# Design review: a minibinder against a GGDEF domain-containing protein

The target was a GGDEF domain-containing protein from Desulfobacterales, possibly a single domain of it. The site spanned a set of strands and their neighbouring helices and loops, with both hydrophobic and charged side chains on offer.

Target sequence: MNRFYRFFRNNALHAGNICHSEKEFHQKLEIECRRSAYNEQSFSLILLTMNSPQSNQEKIQKLIKKIHNLIRDIDIIGRYDTESIGVIMPYTSENGARGFLQKIMASIMELKKDVEYTIYKYFPDKDNPEKIQRKRL

Starting binder, 86 residues: MREEIREILERIREVLKRLRHRRFRRAAQAYLRFLAEHLADEEEFERARREVESSEGYMSFLDMVRLDMLLRRLRRRARELAEAER

Backbone model:
Amino acid sequence: MNRFYRFFRNNALHAGNICHSEKEFHQKLEIECRRSAYNEQSFSLILLTMNSPQSNQEKIQKLIKKIHNLIRDIDIIGRYDTESIGVIMPYTSENGARGFLQKIMASIMELKKDVEYTIYKYFPDKDNPEKIQRKRL
Amino acid sequence: MREEIREILERIREVLKRLRHRRFRRAAQAYLRFLAEHLADEEEFERARREVESSEGYMSFLDMVRLDMLLRRLRRRARELAEAER
């Protein structure tokens, strides 16, 4: 393994301790949906998407570290896809998630133009868990 | 149509195949095929998105999020393509 690959791999492993892989994150999200439906608890999902893919790796790692420093122990951060970072926020209203998002964006002012975000709220319905969920932008 | 847009449309079709109600799935697929022909029309993108989100059929939270993210990416790539061609 060459020196550059080892360097990037080691940095990814450190960020990997604070950020789930795409596969792990989708598994956690699926579990959170089932837990929320069973326990009749809401959660919020924040997705942060990088607009420019060519220079995203260093910016994504910076974003992950900033998010990690701001989340609660029960919050889950991970890769949603190749361009997006997700944050699962249990027991969190849409307004609470929006407030957290404002803290993230304030801490990454230099990346603000490169990042789009969307907030989704899961509304549990134990009797009809498959109902279409609505979101607010 | 650019290759990336085709890939995004194919992923959207995969999500739509998992919808429980066949009639709704067919309607949503027809809207997406129509949008592929008119990618630069932002109003048509938003209309199709609202139709999918407001459907009376059932869609899991996971599928709804994935579909919404794919539609947003499609709109962004279509704008970039239109701007690059001017």

Every structure and outcome was computed rather than measured, with each effect judged from a predicted interface. Each candidate was made from the best design so far and compared with it, and substitutions always refer to the binder.

## Helix 2

Regarding the target, the A30R candidate was predicted to be about as good a binder as the starting design. Neither alanine nor the longer, charged arginine made steady contact from this helix 2 position, and the substitution was not kept.

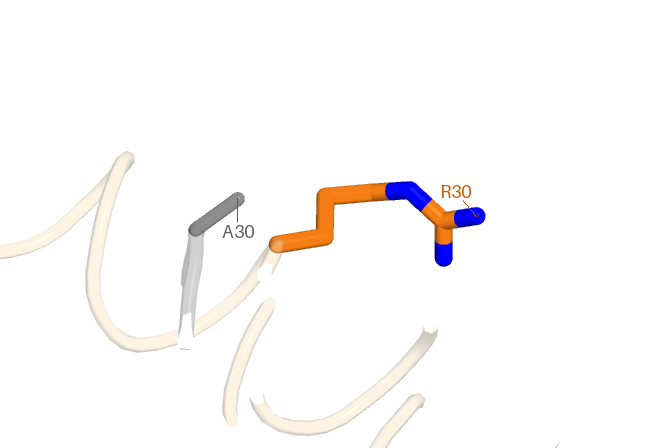
A30R, with the old binder laid onto the new pose, the old side chain gray and the new one orange; target residues, blue in other close-ups, are too distant to be drawn. Dashes in these pictures mark polar contacts in a single prediction; a bond that most other predictions lack is treated as absent in the text.

## Helix 4 and the loops

For R72G, the predicted binding call was weaker than the best design so far. The binder's R72 had sat near the like-charged target K135, so removing it might have seemed helpful. But glycine made no steady contact, and binder Y58 and M64 lost their packing against target K131 and Y120, respectively. Glycine favors helices less than arginine does and may have loosened helix 4. R72 stayed.

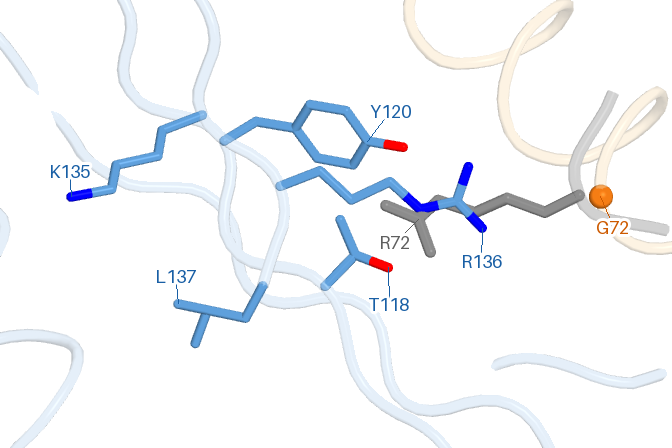
R72G beside target T118, Y120 and K135.

With Y58K, predicted binding stayed about where it was. The binder's loop tyrosine had rested against target K131, whereas lysine found no steady partner. That contact appeared dispensable, but the substitution was not kept.

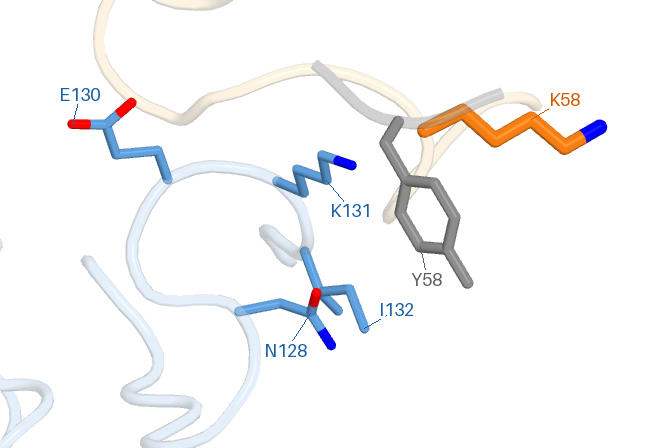
Y58K beside target E130, K131 and I132.

Together, R20N and M69L rendered the binder far less sticky toward the target in the prediction. Binder R20, in a loop, had formed a salt bridge with target E130, and M69 on helix 4 had lain against target L47. The candidate could not be placed reliably, so neither substitution could be singled out. Both were dropped.

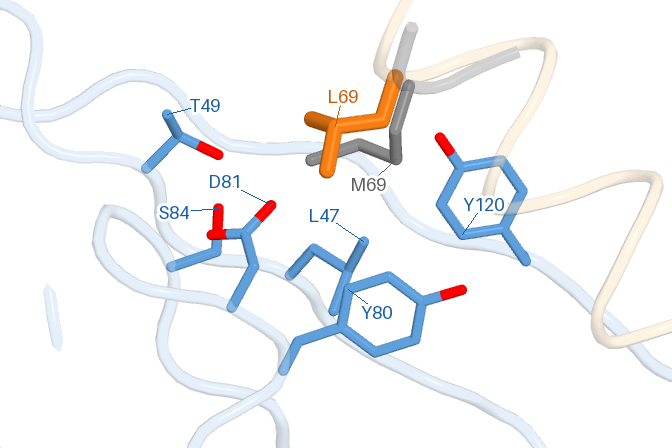
M69L among target L47, T49, Y80 and Y120.

What Y58W and L62I did to this binder was leave its predicted affinity about unchanged. The larger tryptophan retained target K131 and also reached I132. On helix 4, isoleucine covered target L29, E30 and C33, just as leucine had. This patch seemed to accept either aliphatic shape, and the pair was not carried forward.

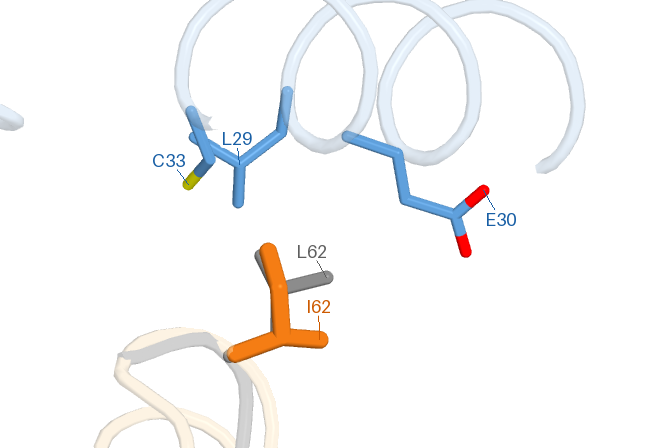
L62I beside target L29, E30 and C33.

## Helix 3 and the strand-facing side of helix 4

The candidate with E53R, E56L, M69Q and R86A was predicted to be a better binder than the best design so far. Binder Q69 preserved methionine's packing against target L47 and added hydrogen bonds to target T49, T118 and Y120. An amide plausibly suited this spot, where hydroxyl groups border a hydrophobic residue.

On helix 3, binder position 53 went from grazing target R134 and K135 to grazing R136, while binder positions 56 and 86 had no steady contact before or after. Q69 offered the clearest explanation, though it was not tested alone. All four substitutions were carried forward.

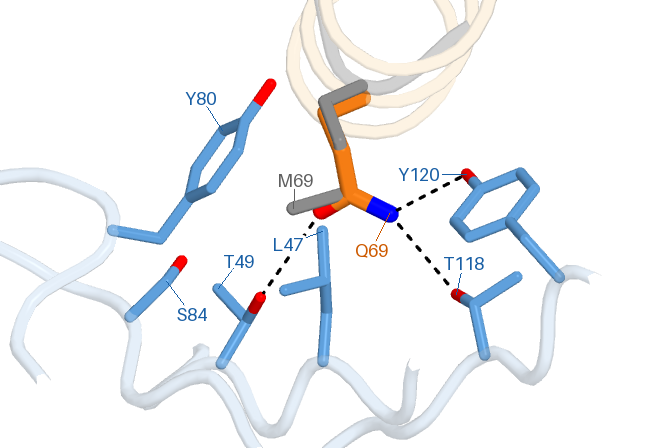
M69Q among target L47, T49, T118 and Y120.

For D68A with R72V, the computed call was weakened binding. Binder A68 still lay against target Y120 but could not form the aspartate's hydrogen bond to it. Binder R72, which by now packed against target T118, gave way to a valine that only brushed target E116. The missing bond, the lost packing or valine's poor fit to a helix could each have contributed. Neither substitution was kept.

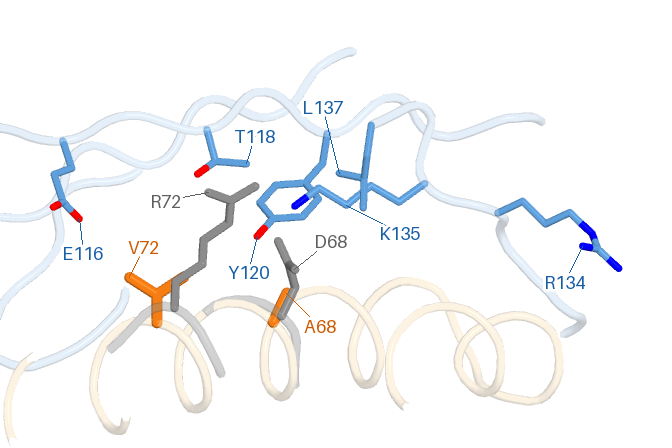
D68A and R72V beside target E116, T118 and Y120.

With F61Y, V65Y, D68L and R73N, predicted binding went down sharply. Binder F61 had nestled among target C33, F43, L45, Y120, K121 and Y122, and binder V65 against target L45, Y80 and Y120. Binder D68 had hydrogen-bonded to target Y120, and binder R73 had formed salt bridges with target D81 and E83.

No trustworthy placement emerged for this candidate, and it was set aside. The tyrosines may have crowded the hydrophobic patch while the other substitutions removed polar partners, but the effects could not be separated.

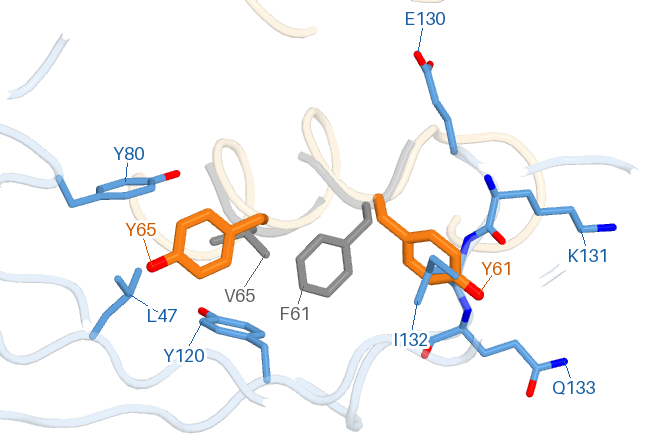
F61Y and V65Y, laid onto the earlier design's pose, with target L47, Y80, Y120 and I132.

## The supporting helices and loops

H21N, Y31L, F45R and R53E made the modelled binder less sticky toward the target. Binder positions 21, 31 and 45 had no steady contact in either form, and restoring E53 ended a glancing contact with target R136. Elsewhere, binder R73 lost its salt bridge to target D81. Replacing aromatics in helices 2 and 3 might have disturbed the binder's own packing. The set was dropped.

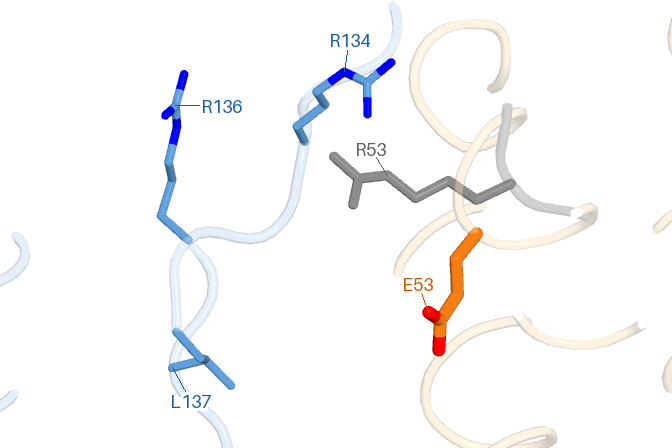
R53E near target R134, R136 and L137.

Here is what R49V did to this binder: it raised predicted affinity. Neither arginine nor valine at this helix 3 position held a steady contact with the target, so the contacts did not explain the gain. V49 was carried forward.

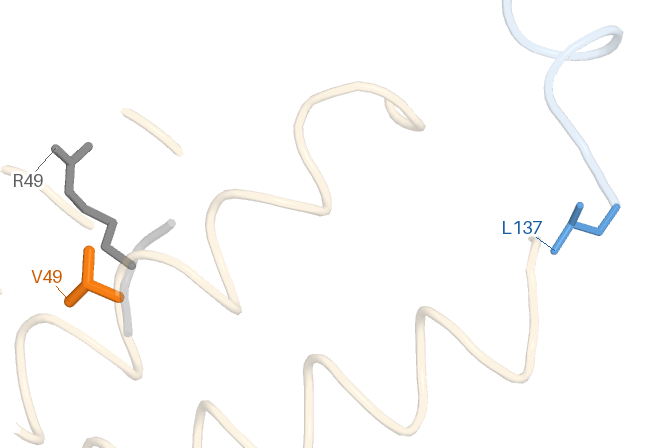
R49V with target L137.

Against this target, the R20P and H21N candidate was expected to bind about as well as the best design so far. In that design, binder R20 only skimmed target Q133, while binder H21 lay against target L137 and hydrogen-bonded to its backbone. Neither new residue made steady contact, suggesting that these loop interactions added little. The pair was not kept.

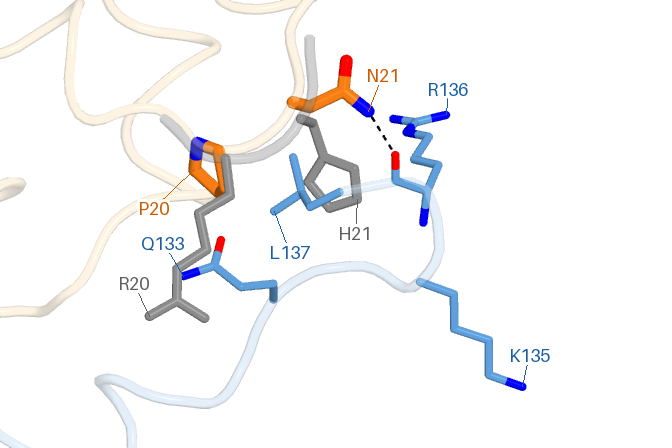
H21N and R20P near target Q133, R136 and L137.

For H21L alone, the predicted binding call was essentially unchanged. Leucine also gave up the packing and hydrogen bond with target L137, further evidence that this contact was optional. The binder retained H21.

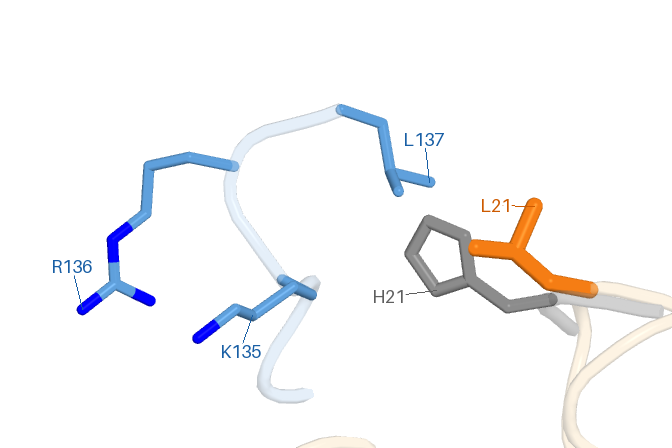
H21L near target K135, R136 and L137.

With H38N and V52I, computed binding went up. Binder position 38, in a loop, and position 52, in helix 3, made no steady target contact before or after. An effect on the binder's own fold was possible, but the contacts gave no explanation. Both substitutions were carried forward.

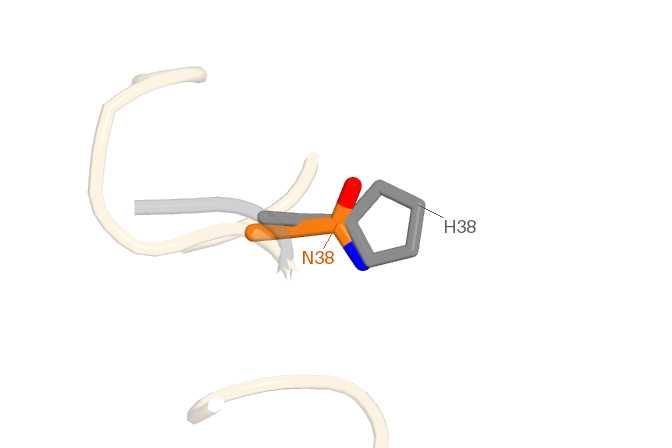
H38N, with no target residue close enough to be drawn.

## Helix 4 along target Y80 and Y120

F61V and R66M left the binder far less sticky in the prediction. Unlike phenylalanine, the small V61 did not reach target F43, L45, Y120 or K121, although it retained C33 and Y122 and picked up E130 and I132. Binder M66 still rested on target Y80, but the hydrogen bond to target H26 and the backbone hydrogen bond to Y80 were gone.

The pose shifted, taking binder L62 from target L29, E30 and C33 over to H26 and Y80. The phenyl ring, the arginine or both probably helped hold helix 4 in register, and both were retained.

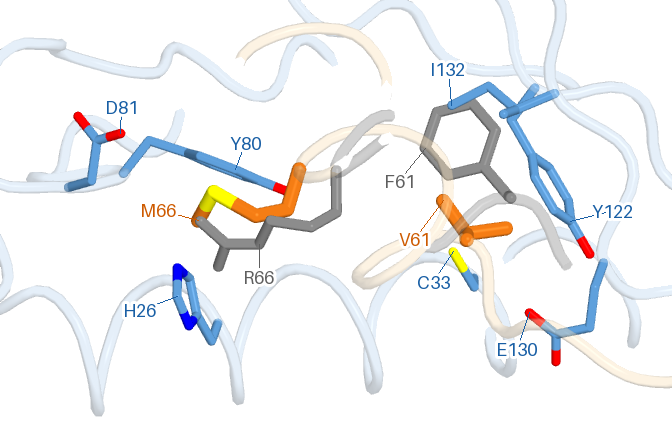
F61V and R66M with target H26, C33, Y80 and Y122.

The effect of M64F, R66Y, D68Q and R72N on this binder was to lower its predicted affinity. Binder F64 and Q68 both stayed against target Y120, but Q68 lacked the aspartate's hydrogen bond. Binder Y66 kept the backbone bond to target Y80 while losing the packing there and the bond to target H26. Binder N72 brushed target T118, where arginine had brushed Y120 too.

The pose moved: binder M59 gained a backbone-to-backbone hydrogen bond with target I132, binder Q69 traded its bond to target T118 for one to S84, and binder R73 stopped packing against target E83. The new contacts apparently did not make up for the losses, and the set was dropped.

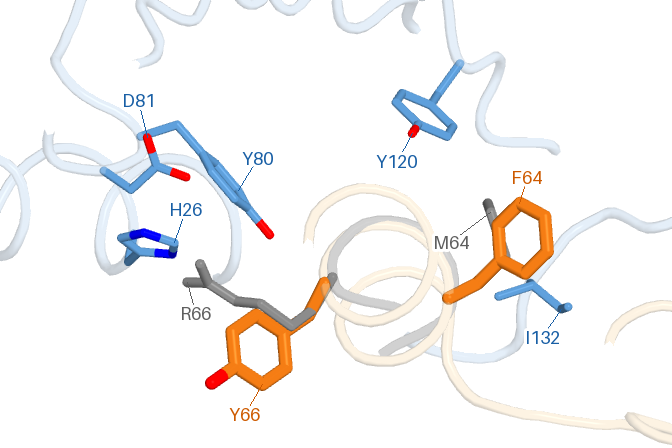
R66Y and M64F with target H26, Y80 and Y120.

The candidate carrying R18Y, S60N, Q69M and E80A was predicted to be a far worse binder than the best design so far. Binder M69 packed against target L47 and Y80 but gave up glutamine's hydrogen bonds to target T118 and Y120. Binder position 18 made no steady contact either way, position 60 went from grazing target I132 to packing against E130, and position 80 lost a faint contact with target N51.

Binder M59 also gained a backbone bond with target Q133, and binder E4 no longer sat near the like-charged target E83. A loss despite these changes again pointed to Q69, without isolating it. None of the four was kept.

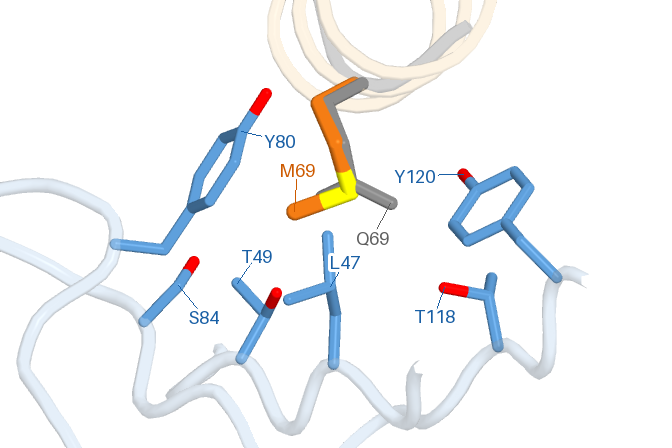
Q69M among target L47, Y80, T118 and Y120.

## The whole interface

The best design overall carried H38N, R49V, V52I, E53R, E56L, M69Q and R86A. It was predicted to bind far better than the start, with a confidently modelled interface.

Final sequence: MREEIREILERIREVLKRLRHRRFRRAAQAYLRFLAENLADEEEFERAVREIRSSLGYMSFLDMVRLDQLLRRLRRRARELAEAEA

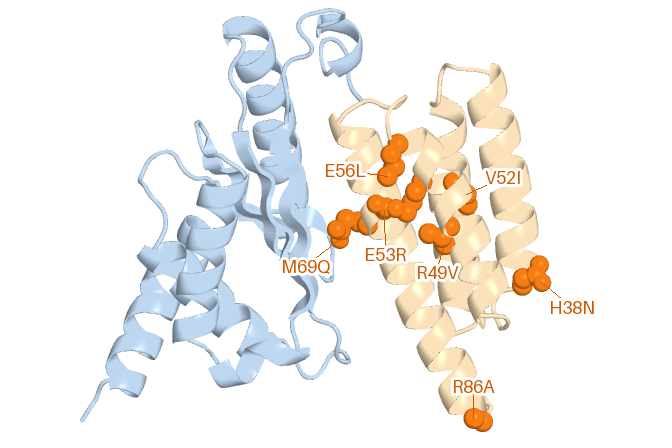
The final complex, with the target pale blue, the binder pale orange and side chains that differ from the start as orange spheres.

The predictions favored an interface carried by binder helix 4. Its hydrophobic face placed a phenyl ring at 61 among target F43, L45 and Y120, leucine or isoleucine at 62 against target L29 and C33, and M64 and a compact V65 against target Y120. Beside these, the preferred binder residues made hydrogen bonds: R66 to target H26 and, through a backbone bond, Y80; D68 to target Y120; and Q69 to target T118 and Y120. Binder R73, R76 and R77 supplied positive charge for the target's acidic patch of D81, E83 and E116, though R76 and R77 were never varied.

The predictions disfavored glycine at binder position 72. They also disfavored combinations that replaced F61, enlarged V65, or removed the side-chain hydrogen bonds at 66, 68 or 69. Binder loop positions 21 and 58 tolerated change, while V49 and the N38 and I52 pair were favored despite making no steady contact with the target.